# Reading an antibody interface on an IS200-like transposase domain

The surface covered by this antibody Fv centred on a patch of β-strands, bordered by helices and loops, where hydrophobic side chains lay among charged and polar ones. It belonged to a transposase IS200-like domain-containing protein. All structures and binding outcomes here were predicted by computer, and none was measured in an experiment.

Target sequence: MTNIRRYPANNQPIFITAVCYRRKPILAGASEKELLLSVMREVKANITFRMLAYAVLDDHFHWLILPEPDNDFSGIVQSVKLRFTHRWKREHNANQPVTLWQRRFWDHLIRDTDDLHRHMDYIHYNPVKHRLVSDPAAYPWSSFLAHQAKGRYPKGWGVQQAPDSIKALNFE

Starting Fv: VH: EVQLVQSGAEVKKPGSSVKVSCKASGYTFTDYPMHWVRQAPGQGLEWIGEINTKKGKTNYNQKFKDRATLTVDKSTSTAYMELSSLRSEDTAVYYCARGGEKNGLFVNDAIWGQGTLVTVSS VL: DIQMTQSPSSVSASVGDRVTITCKASSGIIFLFAWYQQKPGKSPKLLIYAKKYRQSGVPSRFSDSGSGTDFTLTISSLQPEDFATYFCQQDQNYPYTFGGGTKVEIK

A model of the two together, with the target as the first chain:
């Protein structure tokens, strides 16, 4: 057995939660959230995969991705962590080794369309769940507005209360 | 305005090669992958492959892997599809299409070229 | 490869008719599924992607339904501009594959 998880035989979507070391809010600042998004774009330019949804919180991030067949999604997550740490150290003039991330991450193979929608909605509601905003549309570091513009979410979604589909869920 | 403009129709003999161009304008060429699809007369669509326009990584339909070559020229914002060892069954309209992701997020803004008819006959 | 089997291969219909086109996948499609319209001499036009993500300018008379392996495109009241060939497509698994098409013709 290796640390690498079983590859999807049919290229199924994967839900991922990656957490900062000891839950420190390393990503609390706008500049750190933008840095992480920039790193995600760099990694995606070098490794082909589909980003279906995302959210960057203060101490963790969530992805919903579709890797290429035979691609190691653990390697994608590791590339993001390593690239972020390298750029973070440069931005903070840190010359010593640092640990910014928990070593392991959570993953869940998406089983069907209902399962995909539950995880997507969880991602998009997550900034409200963590009290960073009161309206998912006000949070700049998620894919919510892009999906809303395409018709996924009506105006007011997630503002008054957690949607029924996700109100009892905890994927972090 | 986003446009994909393809090279003109070609008539080829069996055993030869064809190279179709697809010039992009109105957007940042390297932000989106490029796909190639063909359609034989009166028939459905068949995916040939895709190319990452920034790094050049390709994914081919196995059916075409030994004969198709996808390339890009970033300086001219142009994608190319070359198909070798042509047969009469390769007679089709060949399309380029911009992929449906920008900067890591699914956005599904598919844009297609006008098509290039390639006729293979003796 | 995921085979996409479309039926019927053609349908004759009148303006105002309800038209239903089906697409069956040989393996389950979770999210990345599309319907295209193609008119003679033109490139394909995307209608609906990823279930209910209707493209800008596509009329509400076009709708889709289904999940897993069975998918349906419905045109609720056929208009003169809707006479065309329709294709389903999956881009979840390489190679990306299309259905064989359904030609909608004037009766």
């Amino acid at each position: 057995m290796t640390n690498i998880r079983r590859y999807p035989a049919n290229n199924q979507p994967i839900f991922i939660t990656a957490v900062c070391y000891r839950r420190k809010p390393i990503l609390a600042g706008a500049s750190e959230k933008e840095l992480l998004l920039s790193v995600m774009r760099e990694v995606k330019a070098n490794i082909t995969f589909r980003m279906l949804a995302y959210a960057v919180l203060d101490d963790h991030f969530h992805w919903l991705i579709l890797p290429e067949p035979d691609n190691d999604f653990s390697g994608i997550v590791q590339s993001v962590k390593l690239r972020f740490t390298h750029r973070w150290k440069r931005e903070h003039n840190a010359n010593q080794p640092v640990t910014l991330w928990q070593r392991r991450f959570w993953d869940h193979l998406i089983r069907d369309t209902d399962d995909l929608h539950r995880h997507m909605d969880y991602i998009h509601y997550n900034p409200v769940k963590h009290r960073l905003v009161s309206d998912p549309a006000a949070y700049p570091w998620s894919s919510f507005l892009a999906h809303q513009a395409k018709g996924r979410y009506p105006k007011g979604w997630g503002v008054q209360q957690a949607p029924d589909s996700i109100k009892a869920l905890n994927f972090e | 305005e986003v446009q994909l403009v393809q090279s003109g129709a070609e008539v080829k003999k069996p055993g030869s090669s064809v190279k179709v161009s697809c010039k992009a304008s109105g957007y940042t060429f390297t932000d989106y992958p490029m796909h190639w699809v063909r359609q034989a007369p009166g028939q459905g669509l068949e995916w040939i492959g895709e190319i990452n326009t920034k790094k050049g990584k390709t994914n081919y339909n196995q059916k075409f892997k030994d004969r198709a070559t996808l390339t890009v020229d970033k300086s001219t914002s142009t994608a190319y599809m070359e198909l070798s060892s042509l047969r009469s069954e390769d007679t089709a309209v060949y399309y380029c299409a911009r992929g449906g992701e920008k900067n890591g997020l699914f956005v599904n803004d598919a844009i297609w070229g006008q098509g290039t008819l390639v006729t293979v006959s003796s | 490869d995921i085979q996409m089997t479309q039926s019927p291969s053609s349908v004759s219909a009148s303006v105002g008719d309800r038209v239903t086109i089906t697409c069956k996948a040989s393996s389950g499609i979770i999210f990345l599924f599309a319907w295209y319209q193609q008119k003679p001499g033109k490139s394909p036009k995307l209608l609906i992607y990823a279930k209910k993500y209707r493209q800008s300018g596509v009329p509400s008379r076009f709708s889709d339904s289904g999940s897993g392996t069975d998918f349906t495109l419905t045109i609720s009241s056929l208009q003169p501009e809707d006479f065309a060939t329709y294709f389903c497509q999956q881009d979840q698994n390489y190679p990306y594959t299309f259905g064989g098409g359904t030609k909608v013709e004037i009766k």

Binder residues carry H: for the heavy chain or L: for the light chain, and unprefixed residues belong to the target. Numbering is sequential along each chain. Each mutant was compared with the parent sequence, the best design up to that point.

## CDR-H2 beside target A45

The substitution H:N52→L was predicted to be a roughly neutral change. The asparagine only grazed A45, and the leucine only grazed T48, so this position probably lay too far toward the rim for the loss of polarity to matter. A backbone hydrogen bond appeared between H:G104 and M51, but the parent sequence was kept.

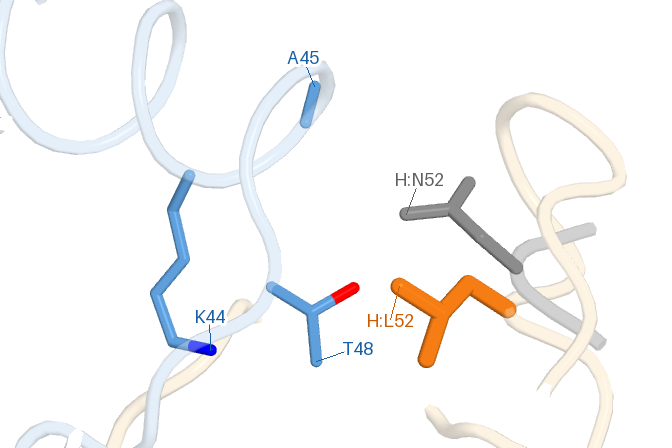
H:N52→L near K44, A45 and T48, with the old side chain in gray, the new one in orange and target residues in blue. Here and below, any dashes link polar atoms that lie close in one sampled model; the text goes by what most predictions agree on, which may be fewer bonds.

## CDR-H3 at the strands and CDR-L1 at the loops

The binder with H:L105→F + L:I30→L was a far weaker predicted hit than the parent sequence. H:L105 had rested on Y54 and S143. L:I30 had nestled among Q12, P13, I110, D112 and L116, its backbone hydrogen-bonded to T113. The mutant could not be placed reliably on the target. Both substitutions preserved hydrophobicity, which suggested a problem of size or shape, though at which site was unclear.

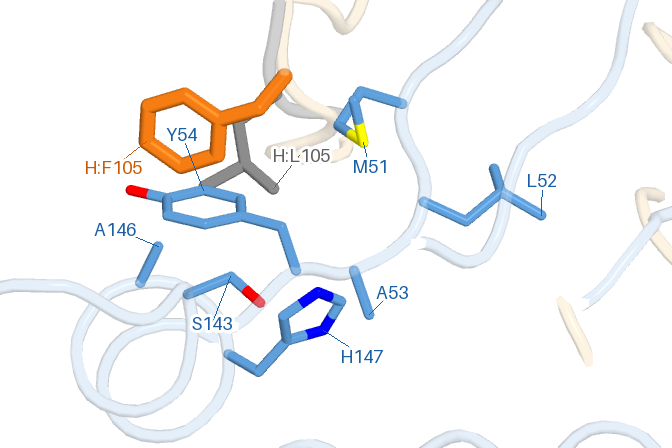
H:L105→F with target residues including Y54, S143 and H147.

For H:L105→N alone, computed binding to the target was far lower. Asparagine is close to leucine in size, but it offered a neutral amide where hydrocarbon had met Y54 and S143. It may have given up that packing without adequate compensation, although no dependable model of the complex emerged to show this.

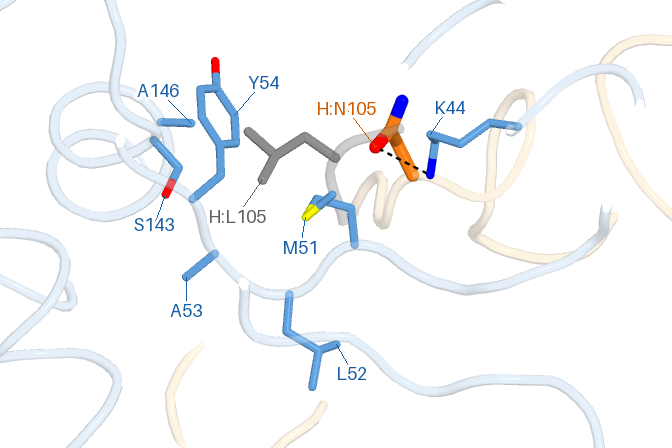
H:L105→N beside M51, Y54 and S143.

## Around target L66, E68 and A45

The mutant L:L32→V + L:Y94→L was, by prediction, probably a worse binder. L:L32 had leaned against L52 and L66, and L:Y94 against E68. The shorter valine might have fallen short of the target's leucines, but the mutant's placement was uncertain and the two effects could not be separated.

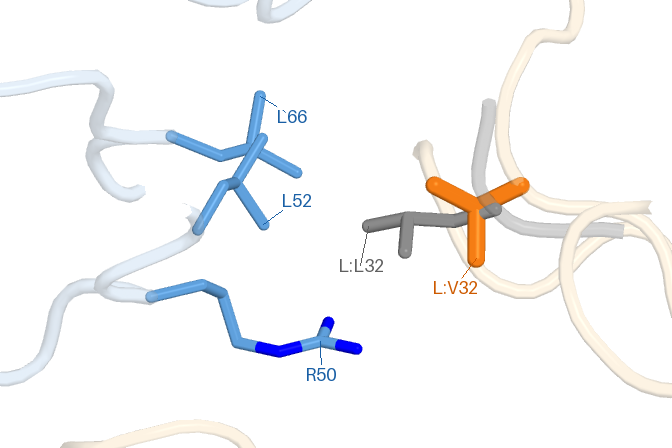
L:L32→V near R50, L52 and L66, with the mutant laid onto the parent's pose.

The Fv with H:K55→R + L:Y94→N was modelled as a stronger hit and became the parent sequence. Arginine kept the positive charge and lay against A45 as lysine had. Asparagine gave up the tyrosine's contact with E68 and found no stable partner. These contacts did not explain the gain, though they indicated that the aromatic ring at L:94 was dispensable.

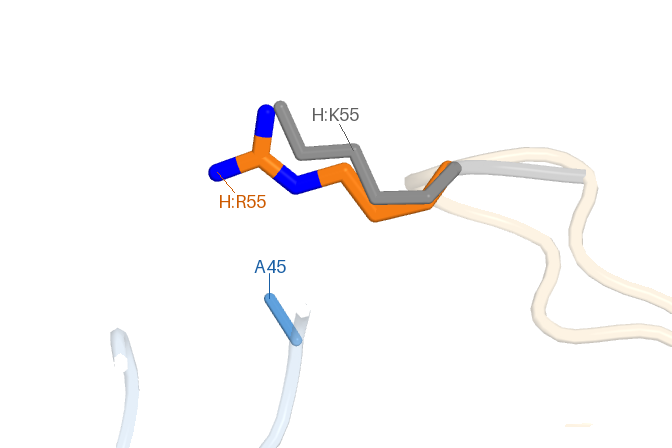
H:K55→R beside A45, with the old binder laid onto the new pose.

## The helix bearing L116 and other contact sites

For H:R55→S + L:F31→L, predicted binding was much lower. Serine still touched A45 and added a hydrogen bond to its backbone, while L:Q92 gained one to the backbone of N11. Leucine at L:31 kept the phenylalanine's contacts with L52 and L116 but no longer reached M120. Reduced hydrophobic coverage was a plausible cause, although removing the arginine could also have contributed.

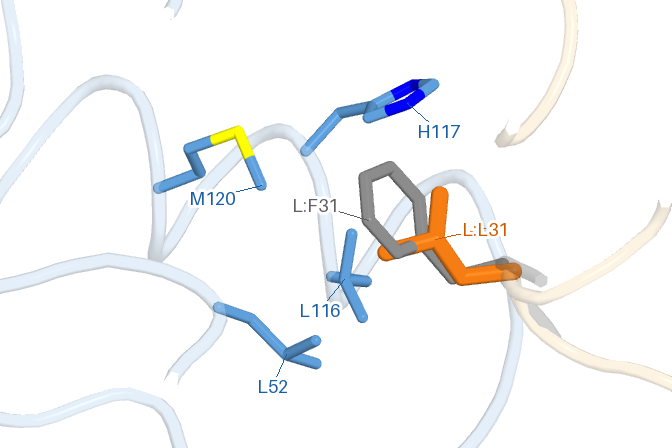
L:F31→L among L52, L116, H117 and M120.

The combination L:I30→T + L:Y53→Q + L:Q92→D was expected to make a far worse binder. Threonine put a hydroxyl into the isoleucine's niche. Glutamine replaced a tyrosine that had hydrogen-bonded to H147 and lain against H147, K150 and R152. Aspartate added a charge where the binder's backbone had bonded to N11. With no trustworthy pose, the loss could not be assigned to any one of them.

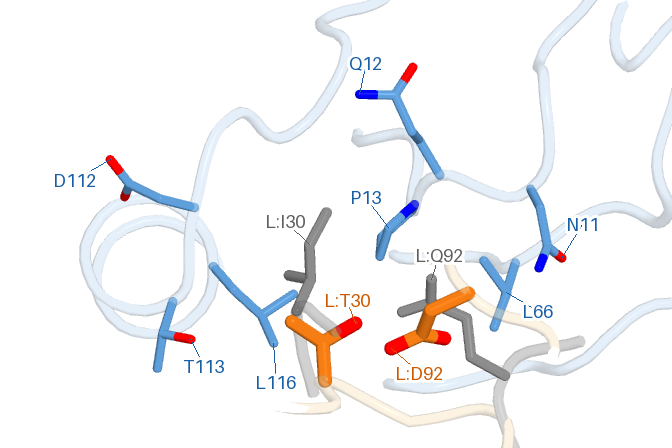
L:I30→T and L:Q92→D with target residues including N11, P13, D112 and L116.

## CDR-H3 along M51 and Y54, with the light-chain loops

The binder carrying H:L105→D + L:I30→L + L:F31→V was computed to be a much weaker hit than the parent sequence. It introduced a charge where leucine had touched M51 and Y54, altered the branching at L:30, and removed the ring that spanned L52, L116 and M120. Its position on the target was unresolved, and this mutant alone could not show which change mattered.

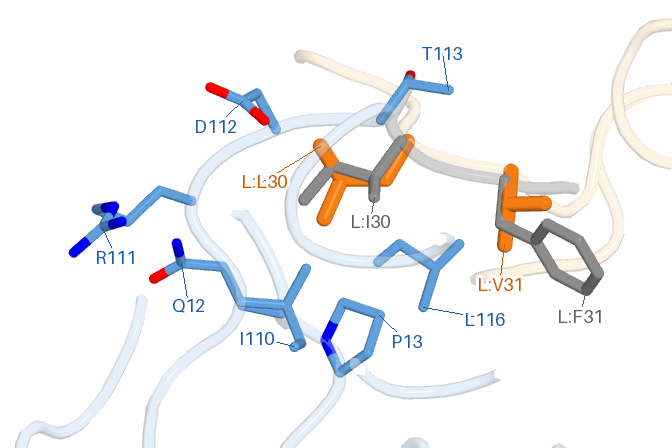
L:I30→L and L:F31→V near P13, I110, T113 and L116.

For H:L105→Q, modelled binding fell sharply. The leucine's packing against M51 and Y54 gave way to no well-defined complex. Glutamine reaches further than asparagine, yet the extra length did not rescue a neutral amide here.

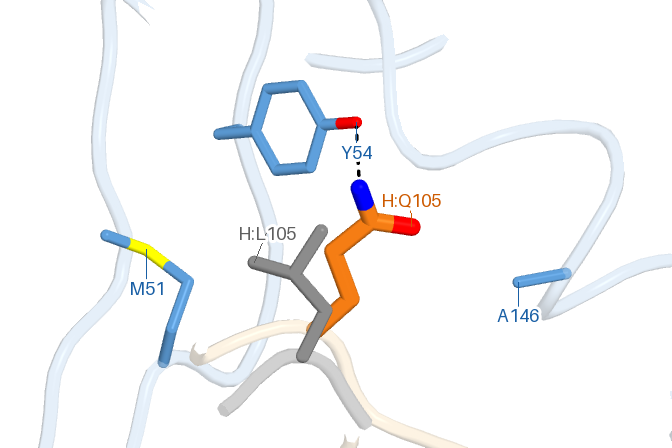
H:L105→Q beside M51, Y54 and A146.

The pair H:F106→L + L:Y53→R probably made a far worse binder, according to the prediction. Leucine preserved the backbone hydrogen bond with M51 and the contact with L52, and L:Q92 picked up a contact with L66. Arginine, however, lost the tyrosine's interactions with H147 and K150 and placed a positive charge near R152. Repulsion was a reasonable explanation, though the missing ring at H:106 might have shared the blame.

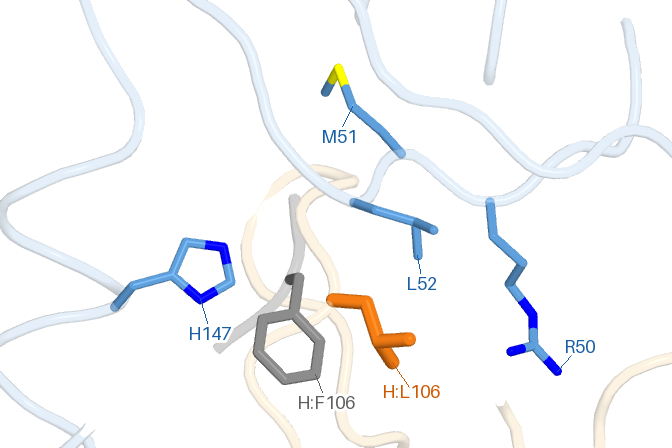
H:F106→L with R50, M51, L52 and H147.

The binder with H:L105→D alone was a stronger predicted hit and became the new parent sequence. Aspartate lost the leucine's contact with M51 but stayed against Y54 and hydrogen-bonded to it. Elsewhere, the H:N103 backbone bonded to R41, L:Q92 bonded to the N11 backbone and L:L32 met L52, while H:D109 stopped packing against K150.

Since both amides had fared badly, polarity alone seemed insufficient, and the negative charge probably suited nearby R41. The result also implicated L:I30→L + L:F31→V in the earlier loss, because that mutant had carried the same aspartate on the same parent.

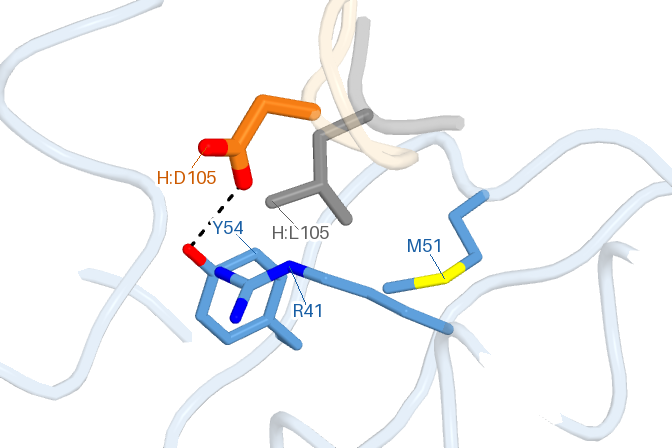
H:L105→D with R41, M51 and Y54.

For H:G104→V, predicted binding held about steady, and glycine was retained. Glycine had merely brushed K44 and M51, whereas valine settled against L52 and Y54. H:K57 met A45 and H:E101 met A146, but H:E101 lost its salt bridges with K44 and R50, and H:K102 approached the like charge of R41. Better packing and poorer electrostatics may have cancelled out.

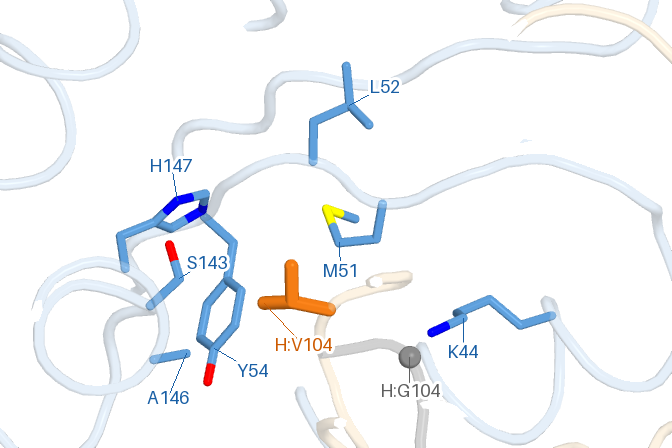
H:G104→V near K44, M51, L52 and Y54.

## CDR-L3 at the N11 loop

The substitution L:N93→T was computed to be a more or less neutral change and was not carried forward. Threonine touched N11 as asparagine had and added a hydrogen bond to it. Such a bond often just replaces one to water, which may explain why it brought no clear benefit.

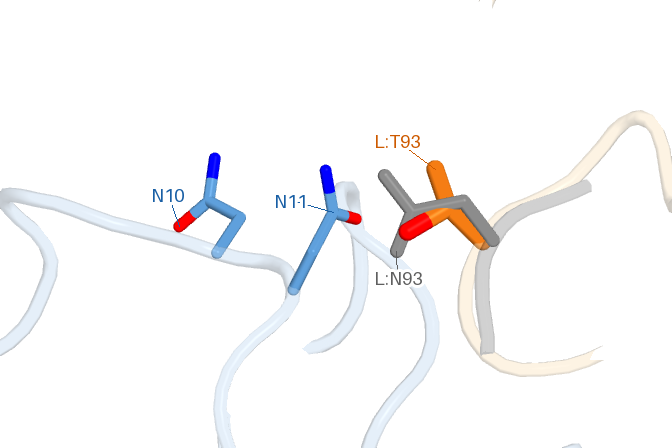
L:N93→T beside N10 and N11.

## The H147, K150 and R152 patch

The Fv with H:V107→I + H:N108→Y + L:Y53→V was predicted to be a stronger hit and took over as the parent sequence. H:N108 had scarcely reached K150, but the new tyrosine lay against H147 and K150 and hydrogen-bonded to H147 and R152. Valine at L:53 kept only the K150 contact, and isoleucine at H:107 lost the hold that valine had had on K150. The H:G100 backbone gained a bond to R50, while some heavy-chain packing on R41, A45 and R50 disappeared.

In effect, the tyrosine serving this patch passed from the light chain to the heavy chain. Tyrosine suits such a surface because its ring can lie along histidine and long basic side chains while its hydroxyl forms hydrogen bonds. Still, none of the three substitutions was tested alone, so the credit belonged to the set.

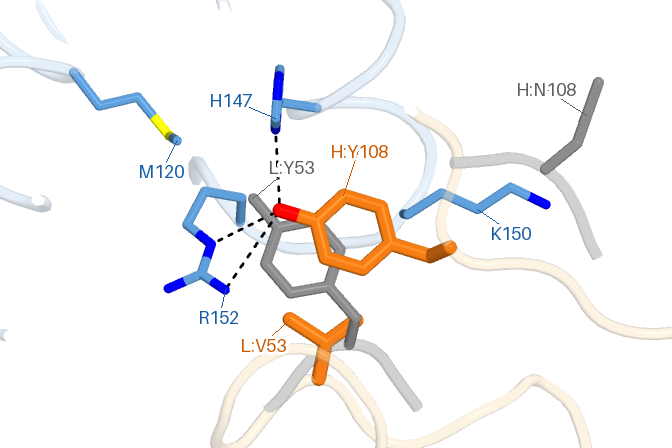
L:Y53→V and H:N108→Y with M120, H147, K150 and R152.

For H:G104→T + L:V53→Y, computed binding was lower. The restored tyrosine regained its contacts with H147 and R152, and threonine reached Y54, but the Fv shifted on the target. Despite new packing on A45 and A146, H:G100 lost its bond to R50, H:E101 lost its salt bridges, and H:K102 moved near R41. The last two changes echoed H:G104→V, suggesting that a branched side chain there disturbed the loop. That earlier mutant had been neutral, however, so the returning tyrosine might also have mattered.

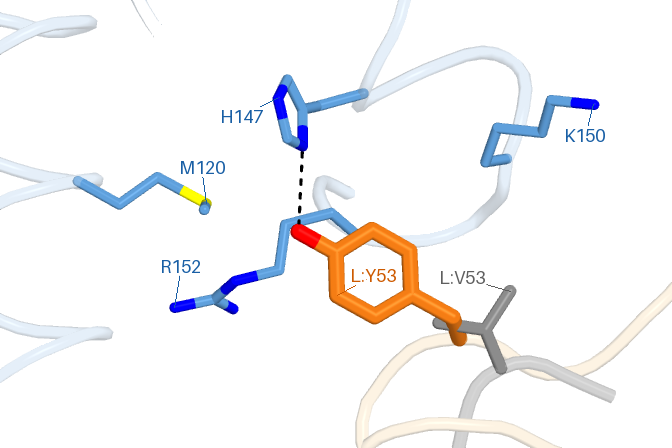
L:V53→Y with M120, H147, K150 and R152.

## The whole interface

The best design overall carried H:K55→R + H:L105→D + H:V107→I + H:N108→Y + L:Y53→V + L:Y94→N. It was predicted to bind far better than the starting Fv, and its interface was modelled with confidence.

Final Fv: VH: EVQLVQSGAEVKKPGSSVKVSCKASGYTFTDYPMHWVRQAPGQGLEWIGEINTKRGKTNYNQKFKDRATLTVDKSTSTAYMELSSLRSEDTAVYYCARGGEKNGDFIYDAIWGQGTLVTVSS VL: DIQMTQSPSSVSASVGDRVTITCKASSGIIFLFAWYQQKPGKSPKLLIYAKKVRQSGVPSRFSDSGSGTDFTLTISSLQPEDFATYFCQQDQNNPYTFGGGTKVEIK

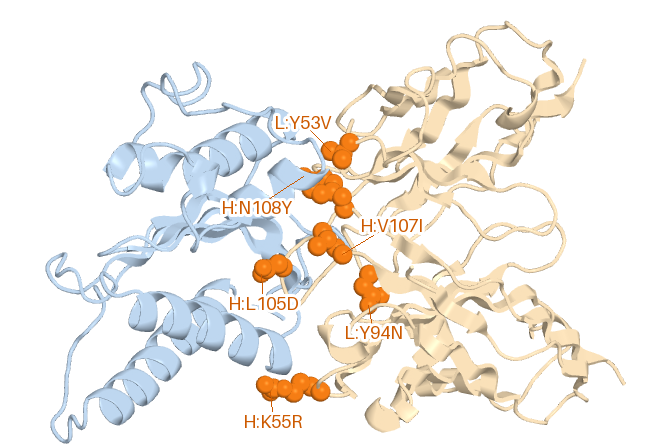
The final complex, with the target in pale blue, the binder in pale orange and side chains that differ from the start as orange spheres.

## What the predictions favored on this target

The predictions favored a CDR-H3 that answered the target's basic residues with acidic ones. In the final model, H:D105 paired with R41 and hydrogen-bonded to Y54, H:E101 paired with K44 and R50, and H:D109 paired with K150. Of these, only the aspartate at H:105 was supported by a single substitution. H:F106 held the strand through a backbone bond with M51 and packing on L52, while glycine at H:104 left the neighboring salt bridges intact.

The favored light chain kept isoleucine at L:30, phenylalanine at L:31 and leucine at L:32 over the hydrophobic surface of P13, L52, I110, L116 and M120. The H147 patch was best served by a tyrosine at H:108, accompanied by H:I107 and L:V53. H:52 and L:93 each tolerated the one alternative tried.

The clearest thing to avoid was a neutral amide at H:105. On the less direct evidence of combined substitutions, the predictions also disfavored reshaping or shrinking the hydrophobic CDR-L1 side chains and placing a positive charge beside R152.